Mutating a nanobody against an HxlR family transcriptional regulator

The target was an HxlR family transcriptional regulator from Bacilli: MARHLYDQIDVSTDTIEKICPLTLAQDVIAGRWKIIILSHLHEHGVIRFNELLRMVPGVSKGILTRQLRELEEDGLVHREVYKVVPPKVEYSLTGQGKQFQPVLEAMHVWGKMILQDKQTLV

The starting nanobody, numbered sequentially along its chain, was: QVQLVESGGGLVQAGDSLRLSCAASGRTSSILVMGWFRQAPGKERERVASITWREGSTDYADSVKGRFTISRDNAKRTLYLQMNTLKPEDTAVYYCAALMVSNRTYWGQGTQVTVSS

The predicted pose of the binder on its target:
């Protein structure tokens, strides 16, 4: 067993309970395109970088690269590199990334409510 | 990923004060909790103090309460440990650690603190 796992267990429950869940969630999804990236990965499963680039109109290659890296570092996205020439890189959701689905659904519902309000204007 | 580098260790006399710093680089927005740990020769590593990165809530081992103060400066991405009224039993290698959103922990290399009587 690695020593860092033991030390993680040694962090008091009281300390963890002081962390604000909403602020944490906000920081994890902070990024113009992260929610849309997660939505596409949930829908299609496994996606190559250039496919994601086409699926997210308006995102630059540099921004997409950075936001995918952040999602990987936060444990939501898995990045698989295949040792071929040229290299193939694929993205998919981790188990933790799949837990985001109810949040995607709630945002979709809220977005529809906003659109319905526009339709009732005279 | 983050990288942690401790500084401020040294040799001091009992009763003196010492301030440790831990510089964090990389993506610090995914840090949940930071802490100071120490390991004396022949002993297990023990938690000294921890702080929630965003909220600033602190927790201390009983052996250091009232003498040590953990703090952080999010803008400078630096963790501090102010150690007052040092005792020979505080002699140890002190490590900075960060617990991440991913549940991974990153450690610094450690800095030696030696308190002579």
């Amino acid at each position: 067993m690695a020593r860092h796992l033991y030390d993680q267990i040694d962090v008091s429950t009281d300390t963890i309970e002081k962390i604000c869940p909403l602020t944490l969630a906000q920081d994890v999804i902070a990024g113009r395109w992260k929610i849309i990236i997660l939505s596409h990965l949930h829908e299609h499963g496994v996606i190559r970088f250039n496919e994601l680039l086409r699926m997210v109109p308006g995102v630059s290659k540099g921004i997409l690269t950075r936001q995918l890296r952040e999602l990987e570092e936060d444990g939501l996205v898995h990045r698989e590199v295949y040792k071929v020439v040229p290299p193939k890189v694929e993205y998919s959701l981790t188990g933790q990334g799949k837990q985001f689905q109810p949040v995607l659904e709630a945002m979709h519902v809220w977005g529809k409510m906003i659109l319905q309000d526009k339709q009732t204007l005279v | 990923q983050v990288q942690l580098v401790e500084s401020g260790g040294g040799l001091v006399q009992a009763g003196d004060s010492l301030r440790l710093s831990c510089a964090a680089s990389g993506r610090t927005s995914s840090i949940l909790v930071m802490g100071w740990f120490r390991q004396a020769p022949g002993k297990e590593r023990e938690r000294v103090a921890s702080i929630t990165w965003r909220e600033g809530s602190t927790d201390y081992a009983d052996s250091v309460k009232g003498r040590f103060t953990i703090s952080r400066d999010n803008a400078k991405r630096t963790l501090y440990l102010q150690m007052n009224t040092l005792k020979p039993e505080d002699t140890a290698v002190y490590y900075c650690a960060a617990l991440m959103v991913s549940n991974r922990t990153y450690w610094g290399q450690g800095t030696q603190v030696t308190v002579s009587s």

All structures and mutation effects described here came from computation, and none was measured in the laboratory.

The first mutant carried L32->M/R54->K, and predicted affinity increased. In CDR1, leucine 32 had rested against target L24, while the longer, more flexible methionine reached both L24 and I19. In CDR2, lysine 54 kept the arginine's salt bridge to target D27 and its contact with T23, though it no longer packed against D27. Binder R27 also gained a salt bridge to target E73. Fuller coverage of the hydrophobic patch was a plausible source of the gain, but the mutations came together, so neither could be credited alone. Both were carried forward into the template, the best design so far, on which each new mutant was built and against which it was judged.

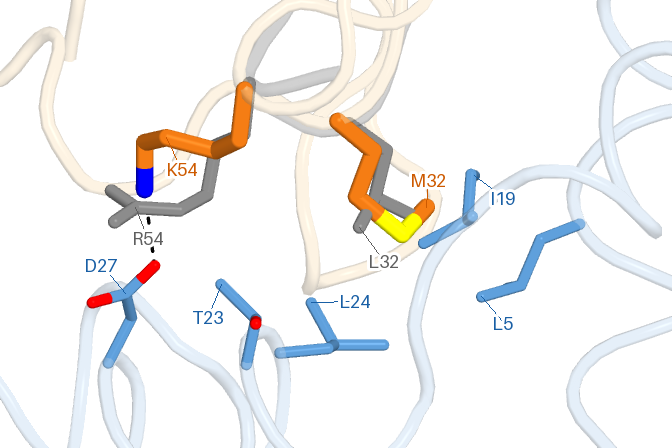
L32->M/R54->K with target I19, T23, L24 and D27, showing old side chains in gray, new ones in orange and target residues in blue. Each close-up shows one of several predicted models, with close polar atoms joined by dashes; the text goes by what most predictions agree on, which may be fewer bonds.

R27->I, in CDR1, was expected to reduce affinity sharply. The arginine had lain against target E70 and formed salt bridges with E73 and D74, at the price of sitting near the positive charge of target K34. With isoleucine there, the nanobody could not be placed on the target with confidence. A short hydrocarbon side chain cannot pair with carboxylates, so the result suggested that this acidic cluster was an important anchor, worth more than any repulsion from K34 cost.

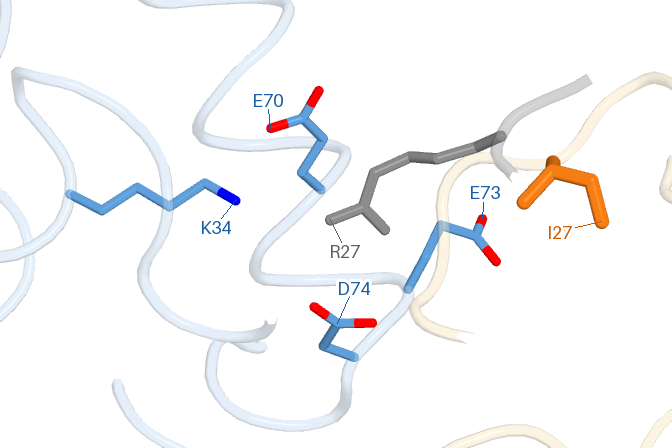
R27->I beside target K34, E70, E73 and D74.

The CDR2 mutation E55->G gave a predicted loss. Glutamate had fitted against target I19 and C20 and made a hydrogen bond to the C20 backbone. Glycine, which has no side chain, kept no lasting contact with the target, and it may also have loosened the loop. A salt bridge appeared between binder R27 and target E70, but evidently did not make up the difference.

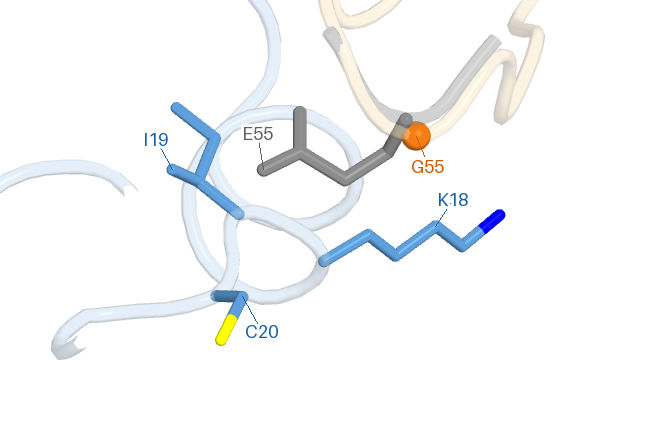
E55->G with target K18, I19 and C20.

Predicted affinity fell steeply with S29->K/M32->Y, both in CDR1. Serine 29 had only grazed target D27, whereas methionine 32 had covered target I19 and L24. The mutant yielded no reliable model of the complex, so there were no new contacts to inspect. Both mutations added bulk and one added charge, and this mutant alone could not show which was responsible.

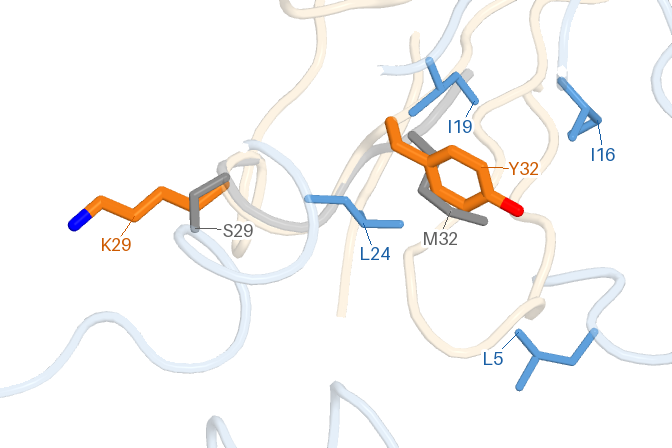
S29->K/M32->Y with target L5, I16, I19 and L24.

K54->H/V101->M was expected to hurt badly. In the template, lysine 54 touched target T23 and paired with D27, and valine 101 in CDR3 sat against target V28. No dependable binding arrangement emerged for the mutant. Histidine is shorter than lysine and mostly uncharged at neutral pH, so it may have given up the salt bridge, while methionine may have been too long for the valine's space. The two effects could not be separated.

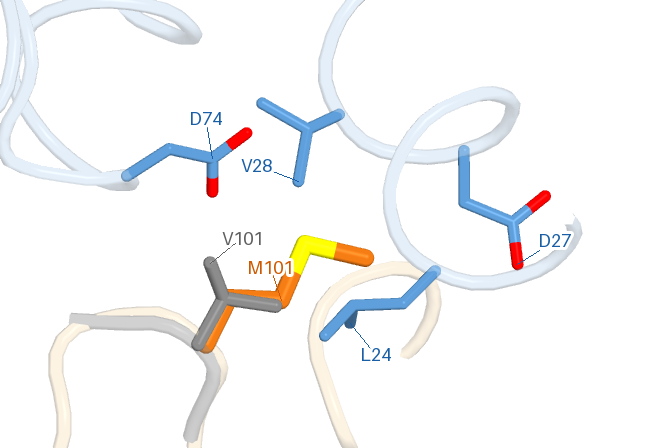
V101->M, overlaid on the template's pose, with target L24, D27, V28 and D74.

The single mutation K54->A brought a large predicted loss. Alanine made no salt bridge to target D27 and scarcely reached T23. The damage also spread, as binder M32 lost its packing with target I19 and binder E55 lost its packing with target C20. Since arginine and lysine had both paired with D27, a long, positively charged side chain at position 54 probably helped hold the neighboring binder residues against the target as well.

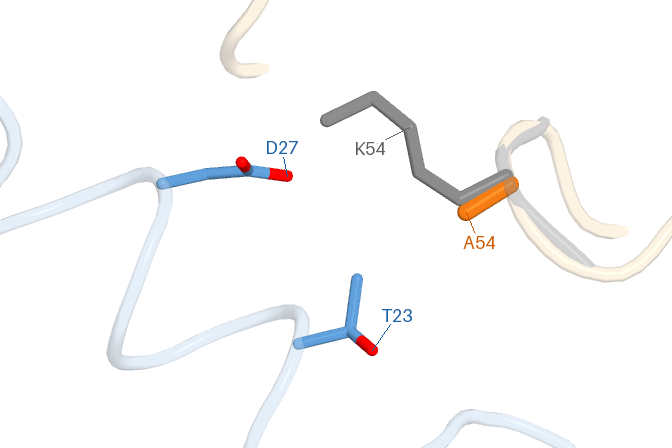
K54->A next to target T23 and D27.

With E55->D, predicted affinity decreased greatly. Aspartate has the same charge as glutamate but is shorter by one methylene group. It only brushed target K18 and C20, without the glutamate's packing against I19 and C20 or its hydrogen bond to the C20 backbone. The backbone of binder T58 gained a hydrogen bond to target K18, but binder K54 lost its packing with target T23. Charge alone was apparently not enough here, and reach seemed to matter. The contacts did not make clear why aspartate cost more than glycine had.

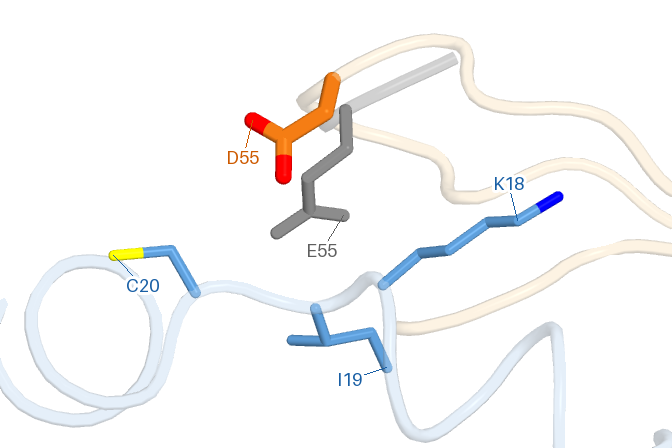
E55->D alongside target K18, I19 and C20.

T105->V, in CDR3, was expected to enhance affinity. Threonine had lain against target I9, and valine kept that contact while extending to D7. The two side chains are nearly the same shape, but valine has a methyl group in place of the hydroxyl, which probably made it a better neighbor for the nonpolar isoleucine in this target loop. Binder R27 also picked up a salt bridge to target E70. V105 joined M32 and K54 in the template.

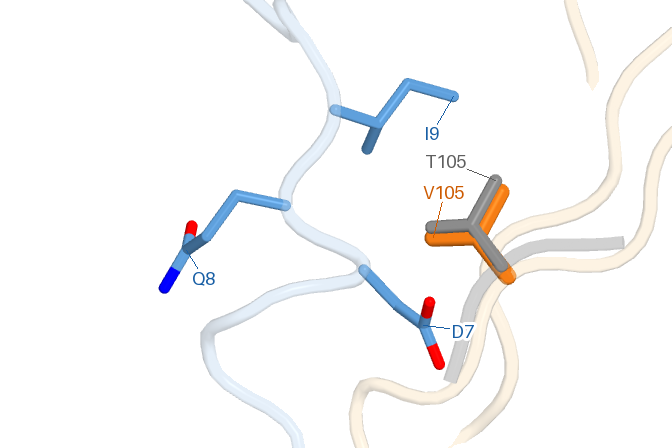
T105->V with target D7, Q8 and I9.

A large predicted loss followed from E55->F/S57->D in CDR2. Phenylalanine 55 lay against target T23, abandoning the glutamate's contacts with I19 and C20, and its ring could not replace the hydrogen bond to the backbone. Aspartate 57 stayed against target K18, as serine had, without forming a salt bridge. Elsewhere, binder V33 gained contact with target V11, but binder D59 came close to the like-charged target D14, and binder V101 lost contact with target L24. The other mutations at position 55 made the missing glutamate a likely cause, although a cost from D57 could not be excluded.

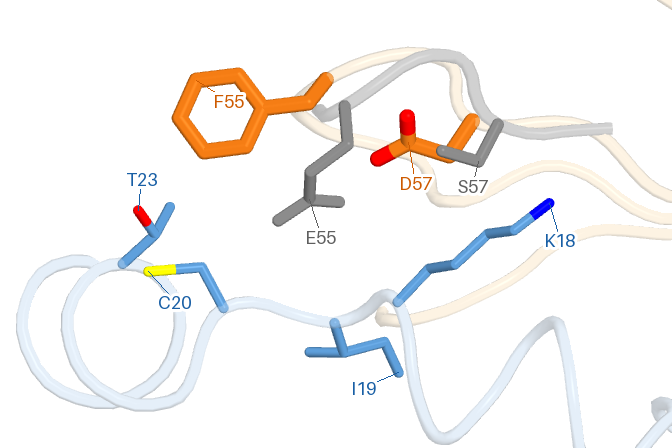
E55->F/S57->D near target K18, I19, C20 and T23.

V101->K was expected to reduce affinity severely. In the current template, the valine nestled among target L24, V28 and D74. Lysine kept only the L24 contact and made no salt bridge with D74, despite the opposite charges. Other contacts shifted too: binder S30 gained a hydrogen bond to target D74, for example, while binder R27 lost its salt bridge to target E70 and binder E55 came away from target I19. The site appeared to suit a compact hydrophobic residue, perhaps because a charged group pays heavily for shedding water beside leucine and valine.

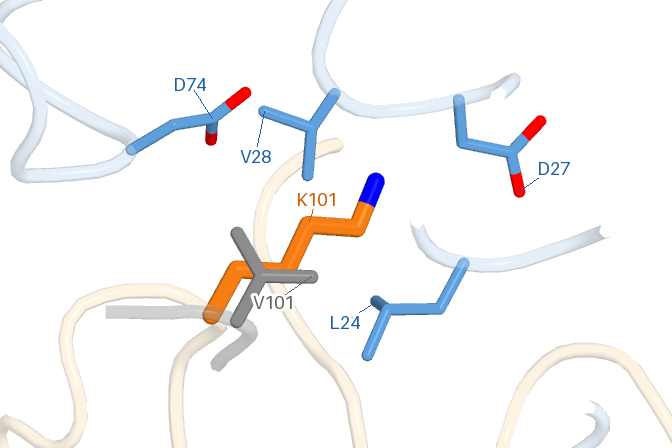
V101->K among target L24, D27, V28 and D74.

At the neighboring CDR3 position, S102->P lowered predicted affinity by a wide margin. Serine had made a hydrogen bond to the backbone of target E73 and leaned against D74. Proline touched target D74 and G75 but lost the hydrogen bond, having neither a hydroxyl nor a backbone NH to donate. Its ring also restricts the backbone and may have reshaped the loop. In keeping with that, binder L99 now met target Y6, and binder N103 formed a hydrogen bond to the backbone of target L5. These added contacts did not rescue the mutant.

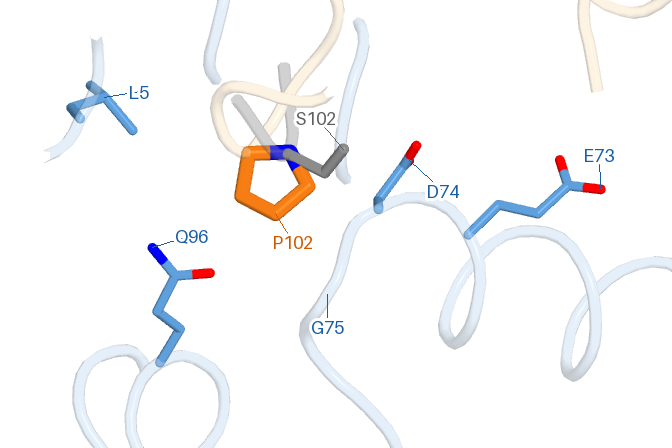
S102->P with target L5, E73, D74 and G75.

M32->Y, this time on its own, was expected to hurt substantially. Methionine had spanned target I19 and L24, and with tyrosine the complex could no longer be modelled convincingly. This patch had accommodated both leucine and methionine, so a wide, rigid ring with a polar tip was probably a poor fit. Tyrosine alone was therefore enough to account for the earlier loss with S29->K/M32->Y, and the effect of S29->K remained unknown.

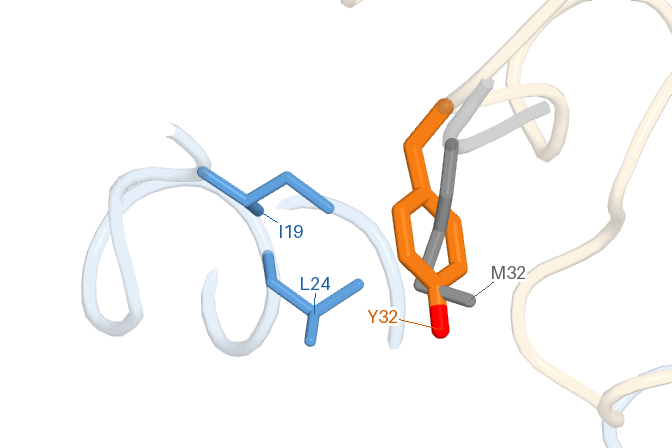
M32->Y beside target I19 and L24.

Predicted affinity decreased with S30->R in CDR1. Serine had been only in marginal contact with target D74. Arginine packed against D74, formed a salt bridge with it and made a hydrogen bond to the backbone of target D27, all of which looked favorable. However, it also placed a positive charge near target K34, already close to binder R27, and binder K54 lost its contact with target T23. Repulsion and crowding may have outweighed the new bonds.

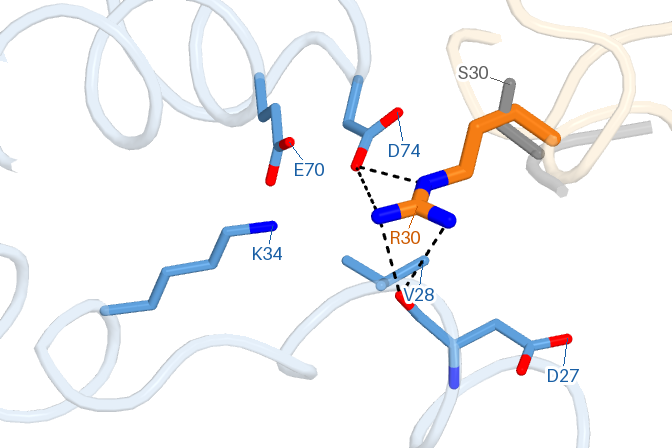
S30->R with target D27, V28, K34, E70 and D74.

For D59->T, in CDR2, the result was a predicted loss. Aspartate had made a hydrogen bond to target S12, and threonine made one to target T15 instead. The backbone of binder T58 gained a hydrogen bond to target K18, while binder V101 lost its packing with target L24. The change of partner may have shifted the nanobody at the expense of hydrophobic contact, although these mixed changes gave no firm explanation.

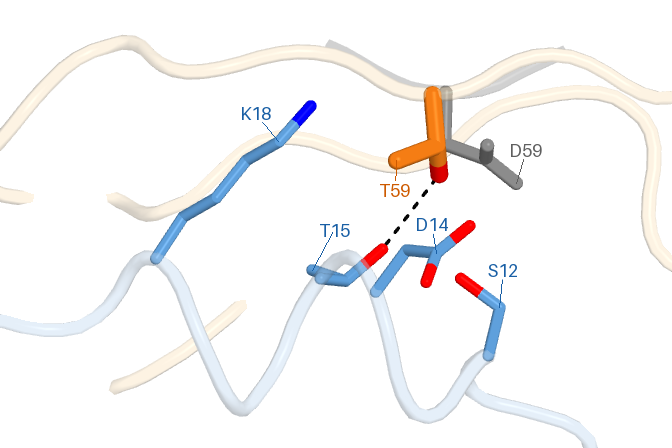
D59->T near target S12, D14, T15 and K18.

S30->T was expected to help. Where serine had hardly reached target D74, threonine made a hydrogen bond to it and packed against D27, V28 and D74. Threonine keeps the hydroxyl and adds a methyl group, which probably filled a small gap beside target V28 and steadied the hydroxyl toward the carboxylate. Unlike arginine, it added no charge near target K34. T30 was carried forward into the template.

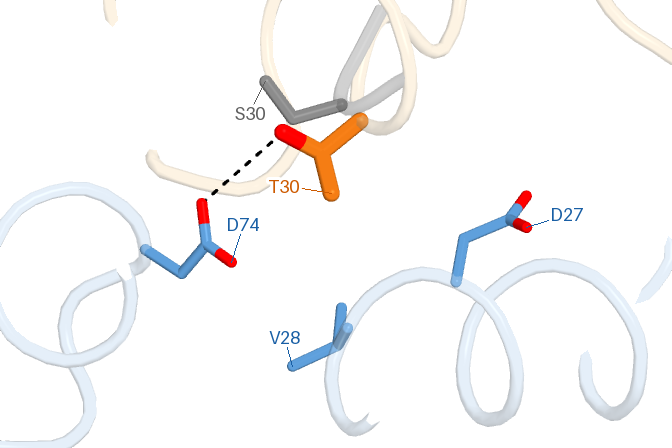
S30->T with target D27, V28 and D74.

S50->N, in CDR2, left predicted affinity essentially unchanged. Serine had just skimmed target T15, and the longer asparagine formed a hydrogen bond with it. Polar groups must give up bonds to water in order to bond with each other, which may explain why the new contact brought no clear benefit. The template kept S50.

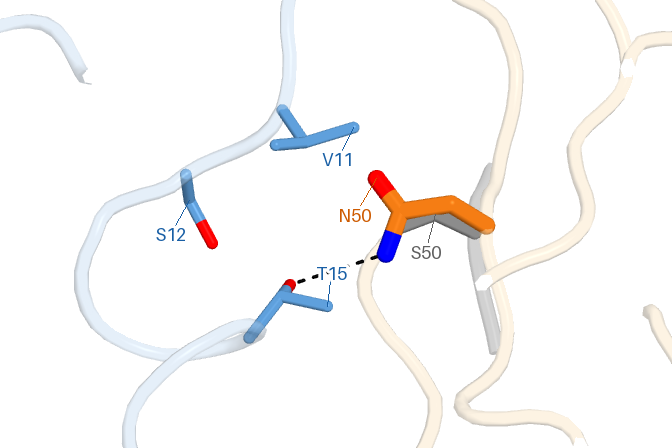
S50->N beside target V11, S12 and T15.

S57->V was expected to make little difference. Valine rested against target K18 just as serine had, and found no new partner. Exchanging a small polar side chain for a small nonpolar one seemed to matter little beside this flexible lysine, and the mutation was not kept.

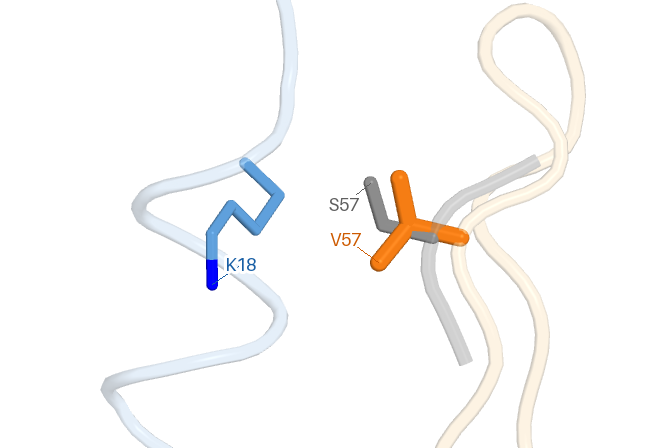
S57->V next to target K18.

T30->D produced a large predicted loss. Threonine had fitted against target D27, V28 and D74 and made a hydrogen bond to D74, whereas the aspartate mutant gave no trustworthy placement on the target. The likely reason was that it removed the hydrogen bond donor and put a negative charge between the target's aspartates. Taken with the serine and arginine results, this pointed to a preference for a small, neutral residue, and the template retained T30.

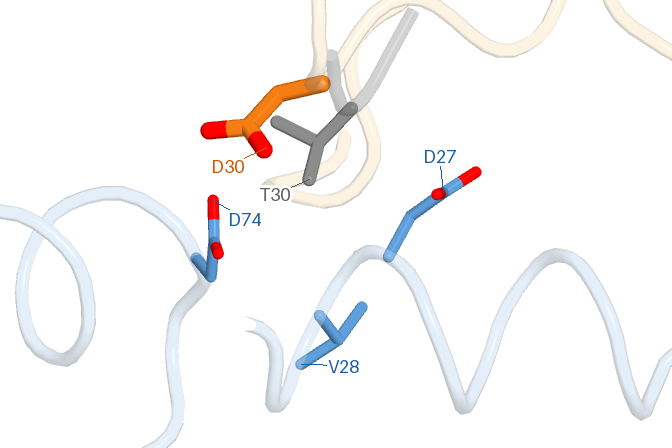
T30->D, overlaid on the template's pose, with target D27, V28 and D74.

The best design overall carried S30->T/L32->M/R54->K/T105->V. Its interface was modelled with confidence, and its predicted affinity was far higher than that of the starting nanobody.

Its sequence was: QVQLVESGGGLVQAGDSLRLSCAASGRTSTIMVMGWFRQAPGKERERVASITWKEGSTDYADSVKGRFTISRDNAKRTLYLQMNTLKPEDTAVYYCAALMVSNRVYWGQGTQVTVSS

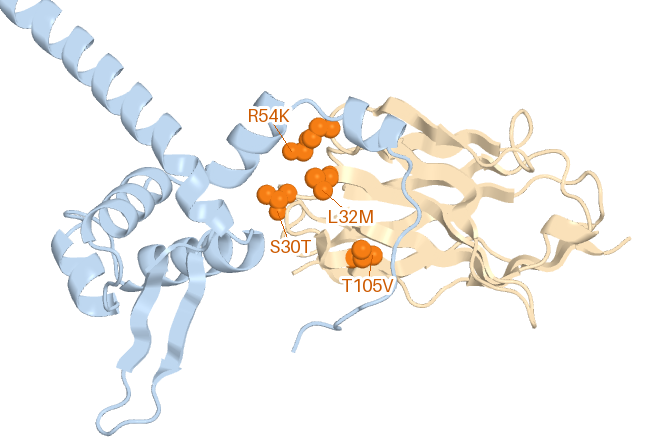
The whole final complex, with the target in pale blue, the binder in pale orange and the side chains that differ from the start as orange spheres.

Against this target, the predictions favored a binder that met the acidic residues with long, positively charged side chains: R27 for the target's E70, E73 and D74, and lysine at 54 (or the original arginine) for target D27. The hydrophobic surface called for aliphatic side chains of the right size, with M32 on target I19 and L24, V101 on target L24 and V28, and V105 on target I9. The favored polar contacts appeared to depend on exact geometry, with T30 bonding to target D74, the full length of E55 reaching the backbone of target C20, and S102 lying beside target D74. Aspartate was also preferred to threonine at 59. In the final model, binder V33 and T52 lay against target T15, while framework residues F37, R47 and W107 engaged the target loop at I9 and D10, though none of these was tested by mutation. Binder positions 50 and 57 tolerated a modest change without benefit.

The predictions argued against removing the binder's positive charge at 27 or 54, shortening E55, placing either charge at 30, and introducing tyrosine at 32, lysine at 101 or proline at 102. They favored small refinements of fit that left the existing salt bridges and hydrophobic packing in place.